Designing a small binder for L-dopachrome isomerase

A patch of protein surface that mixes greasy and polar side chains poses an awkward chemical problem. A binder has to cover the hydrocarbon while replacing the hydrogen bonds that nearby polar groups make with water. The site here, on an L-dopachrome isomerase from Gammaproteobacteria, was such a patch, with leucines among glutamines, serines and lysines.

The target sequence: MPYLKIDTNVSLSYDQKEELMIACSQLLSQLLQKPENYVMISVRAGAHMLFGGTTDPCAYLEFKSLGLPESSTPVFSEAVTKLLAKHTEIDKSRIYTEFSAPERHMWGWNGGTF

The starting binder, a 72-residue miniprotein: DEEKRRMLRAFRYAVKKYKKKYGGNYSKVIRAAAREAAESFGIYSLSDMNLIAFFYVLNVDLSGETFADLFR

Computed backbone of the complex, before any changes:
């Protein structure tokens, strides 16, 4: 049920994307204390992005989970930003993360909802 | 600073301890290690998720490693 989507204008090699996705999957599992087999990671590198009037490196993250603890989003933001900056060298001031906790009936899985 | 380094050392020591106890259940290892390290410094009121995030950031800042590197 945890999902992290990463959009960035930084180009990443196949191996760099694999390493990033593996690290993200483990981090989300550990942060949310949910089995990693429920975690989905999506990386879209090399995108056309403009932020603050410039195409300098930037990223936009969508961090979603059922029951996402709203009181923890500041520390989750710091953790995912550190991870992404380490793997991409994007300045953390140019990384945004949107957090959301969908309602159960608005999330489908296995042909049903939660 | 010096206290943060001591906290990270306590956390990493606890990771080794709980790896022996829980094996490859990495989420359980990290949760237990974060709680034990935090309590050894008198921190009892923070949630497991906040502690895990705190030690993740501390580990990256002071060692340059991720949690994945702790289990390699």
């Amino acid at each position: 049920m945890p999902y992290l989507k990463i959009d960035t204008n930084v180009s990443l090699s196949y191996d760099q994307k694999e390493e990033l996705m593996i690290a993200c999957s483990q981090l989300l599992s550990q942060l949310l204390q949910k089995p990693e087999n429920y975690v989905m990671i999506s990386v879209r590198a090399g995108a056309h992005m403009l932020f603050g009037g410039t195409t300098d490196p930037c990223a936009y993250l969508e961090f979603k989970s059922l029951g996402l603890p709203e009181s923890s989003t500041p520390v989750f933001s710091e953790a995912v930003t550190k991870l992404l900056a380490k793997h991409t060298e994007i300045d953390k001031s140019r990384i945004y993360t949107e957090f959301s906790a969908p309602e159960r009936h608005m999330w489908g899985w296995n042909g049903g909802t939660f | 600073d010096e206290e943060k380094r001591r906290m990270l050392r306590a956390f990493r020591y606890a990771v080794k301890k709980y790896k022996k106890k829980y094996g490859g259940n990495y989420s359980k290892v990290i949760r237990a290690a974060a709680r034990e390290a935090a309590e050894s410094f008198g921190i009892y009121s923070l949630s497991d998720m906040n502690l895990i995030a705190f030690f993740y950031v501390l580990n990256v800042d002071l060692s340059g490693e991720t949690f994945a590197d702790l289990f390699r």

All structures and changes in binding were computed, and none was checked by measurement. A script made mutations in the parent sequence, meaning the best binder so far. Residues below belong to the binder unless marked as the target's.

The starting binder had no reliable docked position, so it had no contacts to lose when Ser47His changed a loop residue. Its binding was predicted to get worse. The variant did not dock convincingly either, leaving no structural explanation.

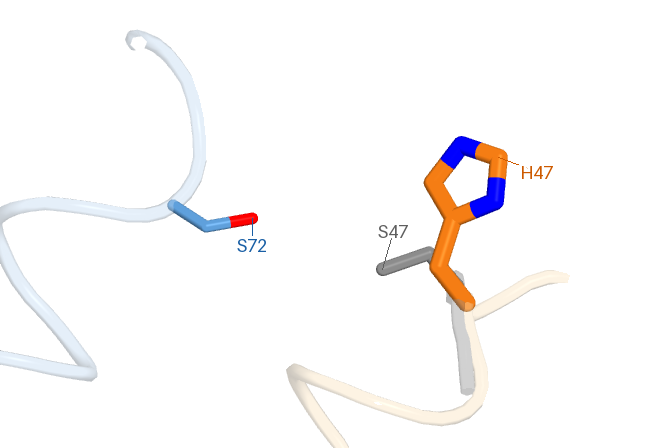
Ser47His near the target's Ser72, with the old side chain gray, the new one orange and target residues blue. The close-ups each come from a single predicted structure, whose polar contacts are dashed; some don't hold up in repeat predictions, and the text doesn't count them.

Tyr56Trp and Asp61Gln in helix 3 came with Phe67Ser in helix 4 and Arg72Trp at the tail, none replacing a known contact. This variant was expected to bind less avidly than the parent sequence. Its placement stayed uncertain, and no single mutation could be blamed.

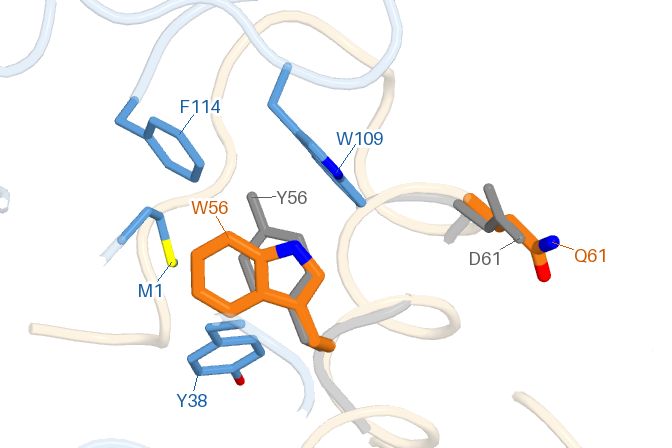
Tyr56Trp and Asp61Gln with the target's Met1, Tyr38, Trp109 and Phe114, the old binder laid onto the new pose.

Ser27Thr added a methyl group in helix 2, and Asp61Trp swapped a charge for a large ring, again at positions with no established partners. Introducing them lowered the predicted affinity. There was still no trustworthy interface to say why.

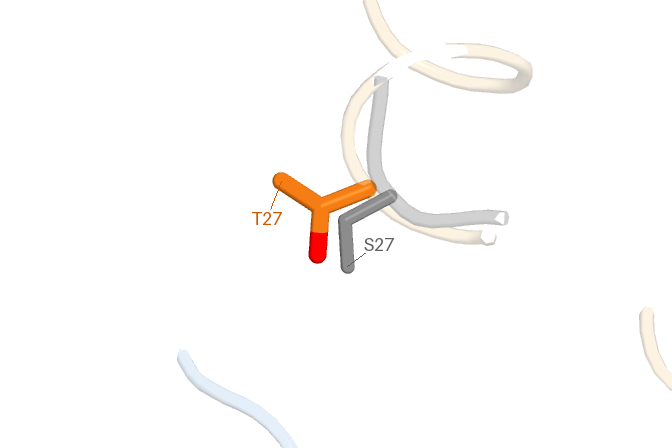
Ser27Thr, with the old binder laid onto the new pose and no target residue close enough to draw.

Ser27Asn put an amide in place of the same unpartnered hydroxyl. Against the parent sequence it roughly tied on predicted affinity. Docking remained unresolved, and the starting sequence was kept.

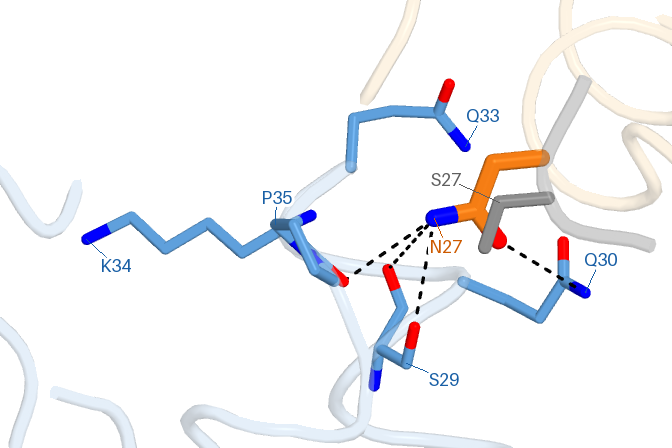
Ser27Asn with the target's Ser29, Gln30, Gln33, Lys34 and Pro35.

Ile30Val in helix 2 arrived with Met49Asn and Val57Ile in helix 3, all replacing residues without defined contacts. The variant ranked above the parent sequence in predicted binding and took its place. It also docked with confidence. Asn49 hydrogen-bonded to the backbone of the target's Leu31 and lay against its Pro69 and Phe76. Ile57 met the target's Glu78, Ala79 and Lys82, while Val30 grazed its Gln30. An amide can make a directional bond that methionine cannot, which may have helped fix the binder's position, though the three mutations shared the credit.

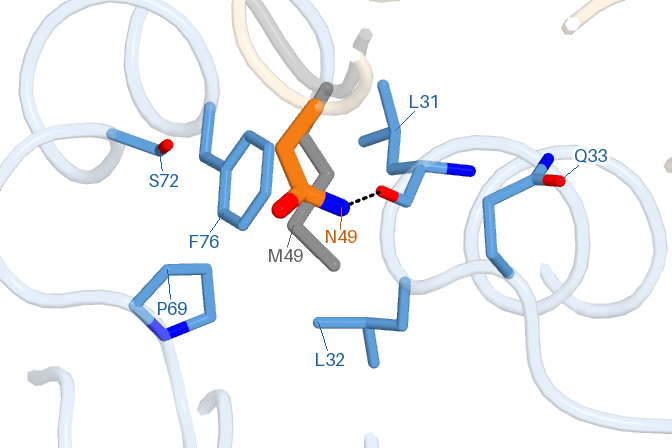
Met49Asn with the target's Leu31, Leu32, Gln33, Pro69, Ser72 and Phe76.

Ser27Asn was then tried in this background, where the serine hydrogen-bonded to the target's Ser29 and, through its backbone, to the target's Gln33. Predicted binding improved, and the mutation was kept. Asn27 preserved both bonds, added bonds to the backbone of the target's Ser29 and Lys34, and rested against its Gln33, to which Arg31 now bonded too. The longer amide seemed to reach more partners, an advantage that apparently counted only once the binder was seated.

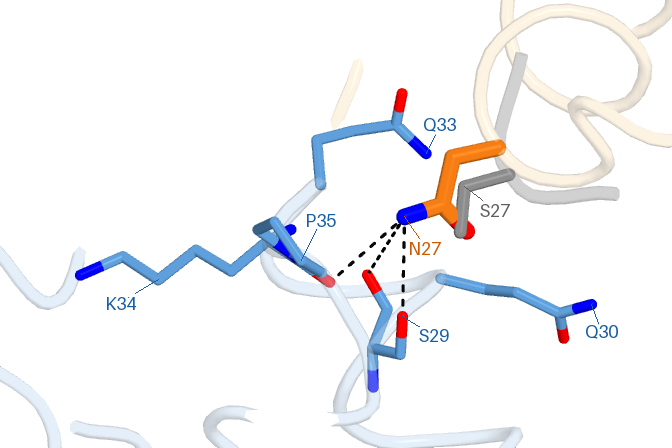
Ser27Asn in the new background, beside the target's Ser29, Gln30, Gln33, Lys34 and Pro35.

Val30Leu, Arg31Gln, Asn50Leu and Tyr56Leu came together. Val30 had brushed the target's Gln30, Arg31 had bonded to its Gln33, Asn50 had bonded to its Ser72, and Tyr56 had lain on its Leu27 and Ala79. The variant was expected to bind far less avidly, and it no longer docked reliably. Leucine cannot replace Asn50's side-chain hydrogen bond, which was one plausible cause among several.

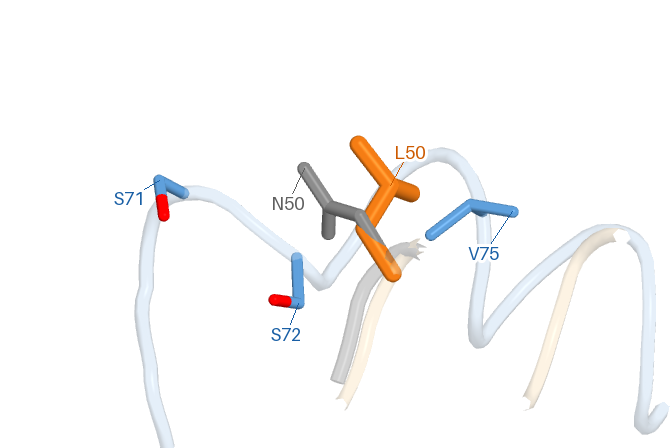
Asn50Leu near the target's Ser71, Ser72 and Val75, the variant laid onto the earlier pose.

Asn27Gln lengthened the amide that bonded to the target's Ser29 and Lys34, and Phe67Leu replaced a ring resting on its Gln30. The pair lowered the predicted affinity. Gln27 kept most of the bonds but missed the backbone of the target's Ser29, while Leu67 found no lasting contact. Either loss could have mattered.

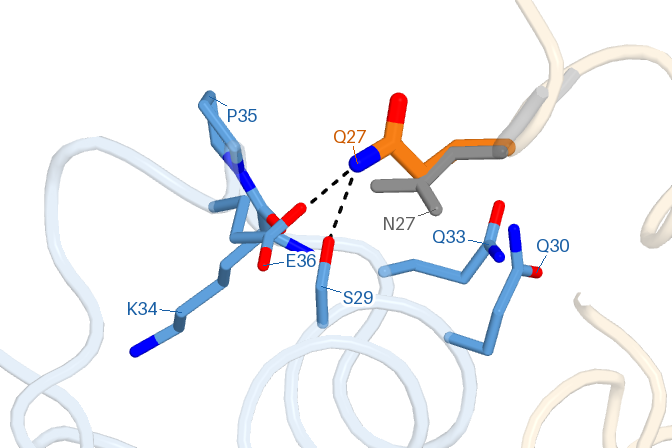
Asn27Gln with the target's Ser29, Gln30, Gln33, Lys34, Pro35 and Glu36.

Ala53Glu changed a methyl group tucked against the target's Val75 and Phe76, and Ala68Pro changed one just reaching its Gln26. The variant lost heavily on predicted affinity, with no dependable docking. Glutamate may have forced a charge into a tight, greasy spot, and proline may have disturbed helix 4.

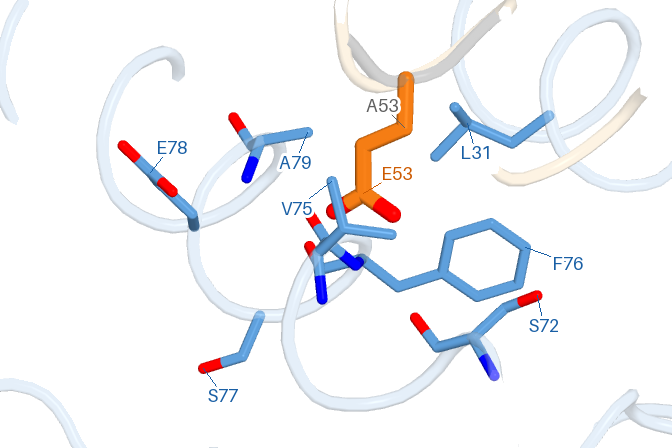
Ala53Glu near the target's Leu31, Val75, Phe76 and Ala79, the variant laid onto the earlier pose.

Tyr26Lys replaced a helix 2 residue with no regular target contact, while Ala68Val enlarged the alanine near the target's Gln26. The variant was predicted to outrank the parent sequence, and both mutations were carried forward. Val68 settled against the target's Ala23, and Lys26 lightly touched its Gln26 and Gln30. A little more hydrocarbon at position 68 plausibly filled a gap, although the lysine may have contributed.

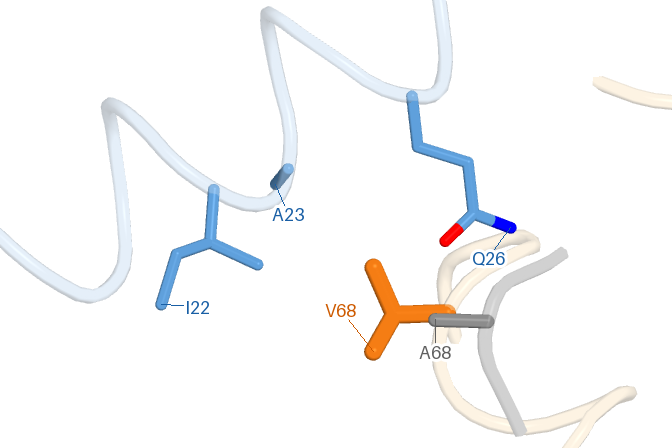
Ala68Val with the target's Ile22, Ala23 and Gln26.

Met7Gln, Leu46Lys and Asn59Leu altered residues that stayed clear of the target, and Val60Ile extended one that skimmed its Lys82. Binding was computed to be better, making this the new parent sequence. Only Ile60 of the four engaged the target, lying across its Lys82, Leu83 and Lys86. Lysine has a long hydrocarbon stem, so isoleucine probably suited this charged-looking patch. Contacts also shifted elsewhere: Phe67 reached the target's Leu27, Val68 its Ile22, and Asn27 bonded to its Gln30, while some packing by Asn27, Asn50 and Ala53 was lost.

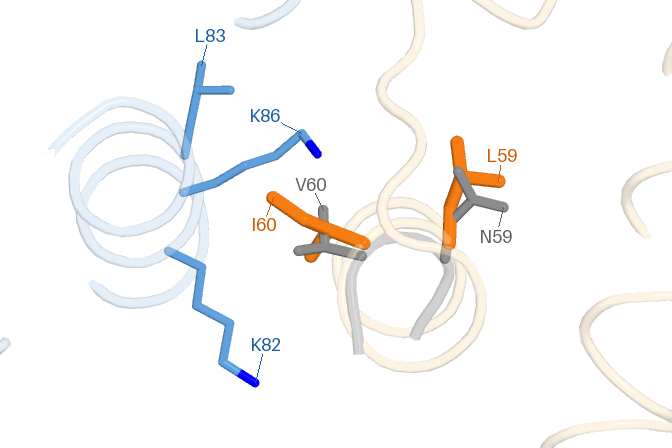
Val60Ile and Asn59Leu with the target's Lys82, Leu83 and Lys86.

Ile60Asp put a negative charge on that patch, alongside Lys26Gly at a residue whose backbone now bonded to the target's Gln30. The variant was expected to bind much less avidly. Asp60 did form salt bridges with the target's Lys82 and Lys86, but it left the target's Leu83. Gly26 lost its contact, and Asn27, Val30 and Ile52 each lost an interaction with the target's Gln30. The salt bridges apparently could not make up for lost packing, a glycine that may have loosened helix 2, or both.

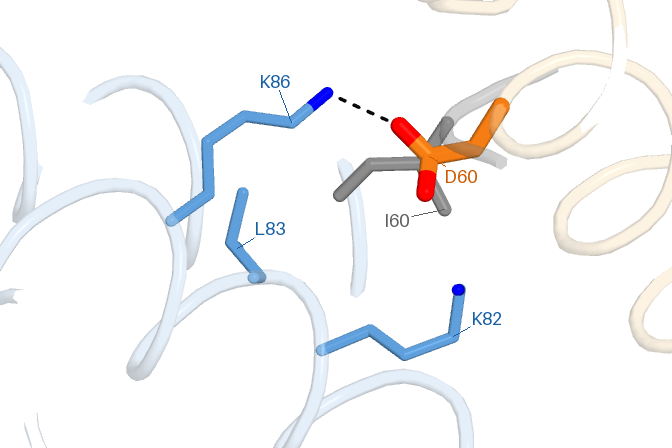
Ile60Asp with the target's Lys82, Leu83 and Lys86.

Arg31Asn shortened the side chain bonded to the target's Gln33, and Tyr56Ile replaced the ring on its Leu27 and Ala79. Together they reduced the predicted affinity. Asn31 hardly reached the target's Gln33, Ile56 held only its Leu27, and Ile52 slipped off its Gln30 and Leu31. Losing arginine's reach was a reasonable suspect, as was the fit of a branched side chain at position 56.

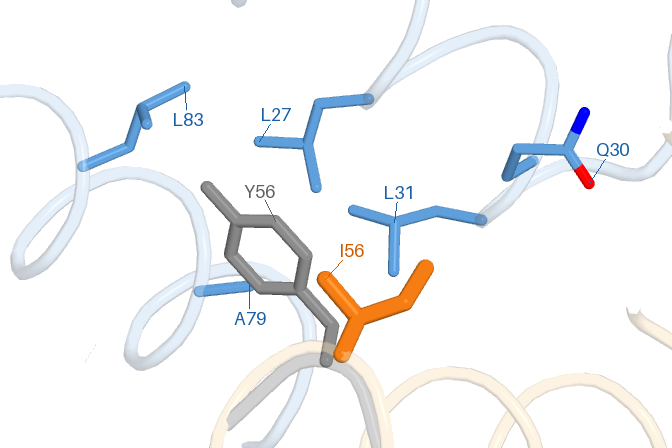
Tyr56Ile with the target's Leu27, Gln30, Leu31, Ala79 and Leu83.

Tyr56Ala cut the same ring back to a methyl group, accompanied by Arg12Lys in helix 1, away from the interface. The variant won on predicted affinity and became the parent sequence. Ala56 only grazed the target's Leu27 and Lys12 made no steady contact, while Ile60 lost its contact with the target's Lys86 and Val68 with its Ala23. The contacts did not explain the gain. Less crowding or alanine's preference for helices might have helped, but the ring was evidently dispensable.

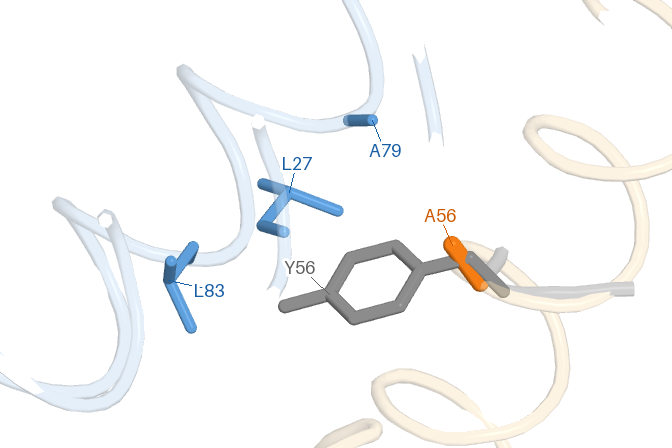
Tyr56Ala with the target's Leu27, Ala79 and Leu83.

Ile60Glu replaced the residue lying on the target's Lys82 and Leu83, and Val68Tyr the one against its Ile22 and Gln26. The prediction ranked this variant far below the parent sequence, with no credible docked position. An acid at position 60 may again have spoiled the packing, or tyrosine may have been too large for valine's place.

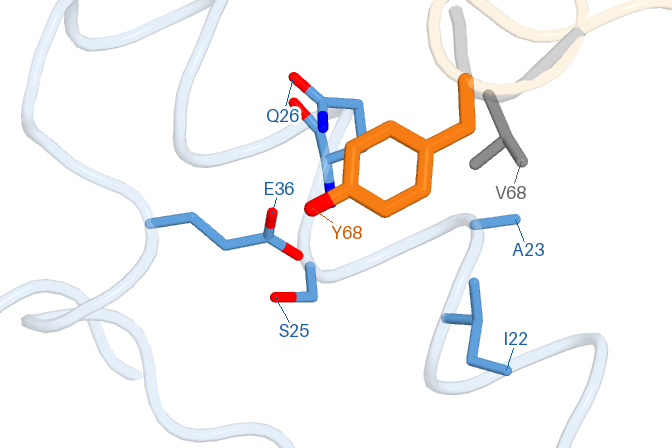
Val68Tyr near the target's Ile22, Ala23 and Gln26, the variant laid onto the earlier pose.

Val30Asn made a residue resting on the target's Gln30 polar, and Ala53Ile enlarged the one against its Val75. Binding was predicted to be far worse, and docking became unreliable. As with glutamate earlier, position 53 may have lacked room, though neither substitution was tested alone.

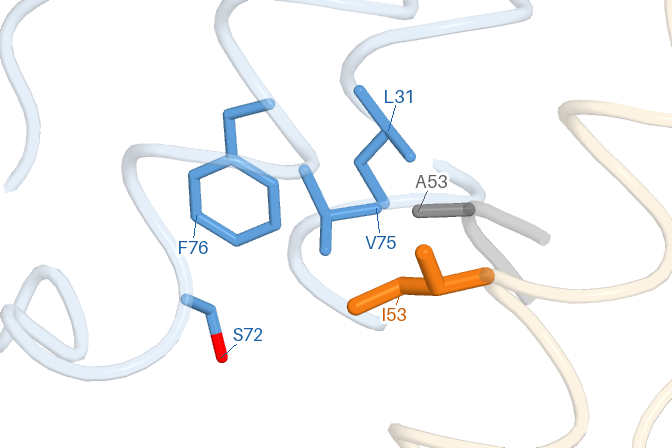
Ala53Ile with the target's Leu31, Ser72, Val75 and Phe76.

Lys26Gln, Val30His, Ile52His and Phe67Ile changed residues that all touched the target's Gln30. Ile52 also lay on the target's Leu31 and Gln33, and Phe67 on its Leu27. The variant was expected to bind far less avidly. Gln26 lost its contact, His30 and Ile67 made only glancing ones, and His52 kept just the target's Gln33. Asn27 also lost its bonds to the target's Ser29 and Gln30, suggesting that those bonds depended on the packing around them.

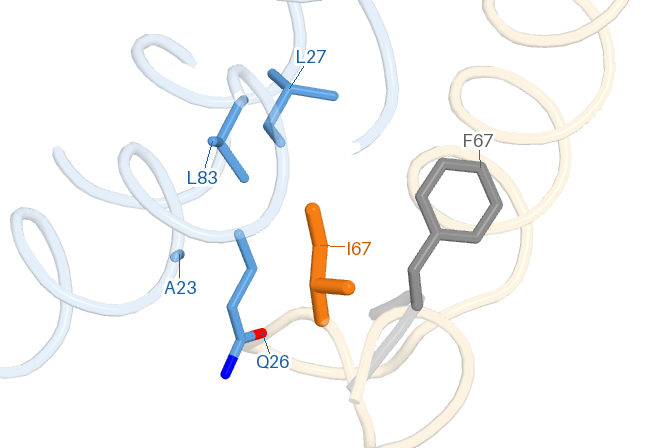
Phe67Ile with the target's Ala23, Gln26, Leu27 and Leu83, the old binder laid onto the new pose.

The best design was therefore the variant that added Arg12Lys and Tyr56Ala. It docked with confidence and was predicted to bind far better than the start.

Its sequence: DEEKRRQLRAFKYAVKKYKKKYGGNKNKVVRAAAREAAESFGIYSKSDNNLIAFFAILLIDLSGETFVDLFR

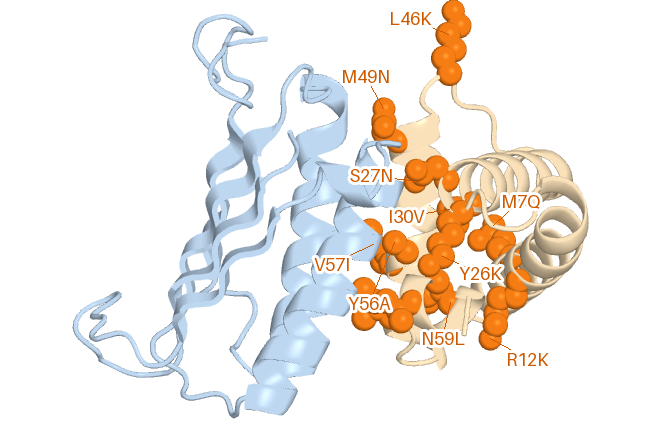
The final complex, with the target pale blue, the binder pale orange and side chains that differ from the start as orange spheres.

For this target, the predictions favored well-placed hydrogen bonds around modest hydrophobic side chains. Asn27, the only gain traced to a single mutation, bonded to the target's Ser29, Gln30 and Gln33. Arg31 reached the target's Gln33, Asn49 the backbone of its Leu31, and Asn50 its Ser72. Val30, Ile52 and Phe67 enclosed the target's Gln30, and Val68 met its Ile22. Ile57 and Ile60 covered the stretch from the target's Glu78 to Leu83, with Thr66 on that leucine and Asp61 forming a salt bridge to the target's Lys82. Alanine sufficed at positions 53 and 56.

The predictions disfavored variants with acids at position 60, anything larger than alanine at 53, proline or tyrosine at 68, or replacements for Val30, Arg31 and Phe67. Those changes all came with other mutations, so each is a caution rather than a proven cause.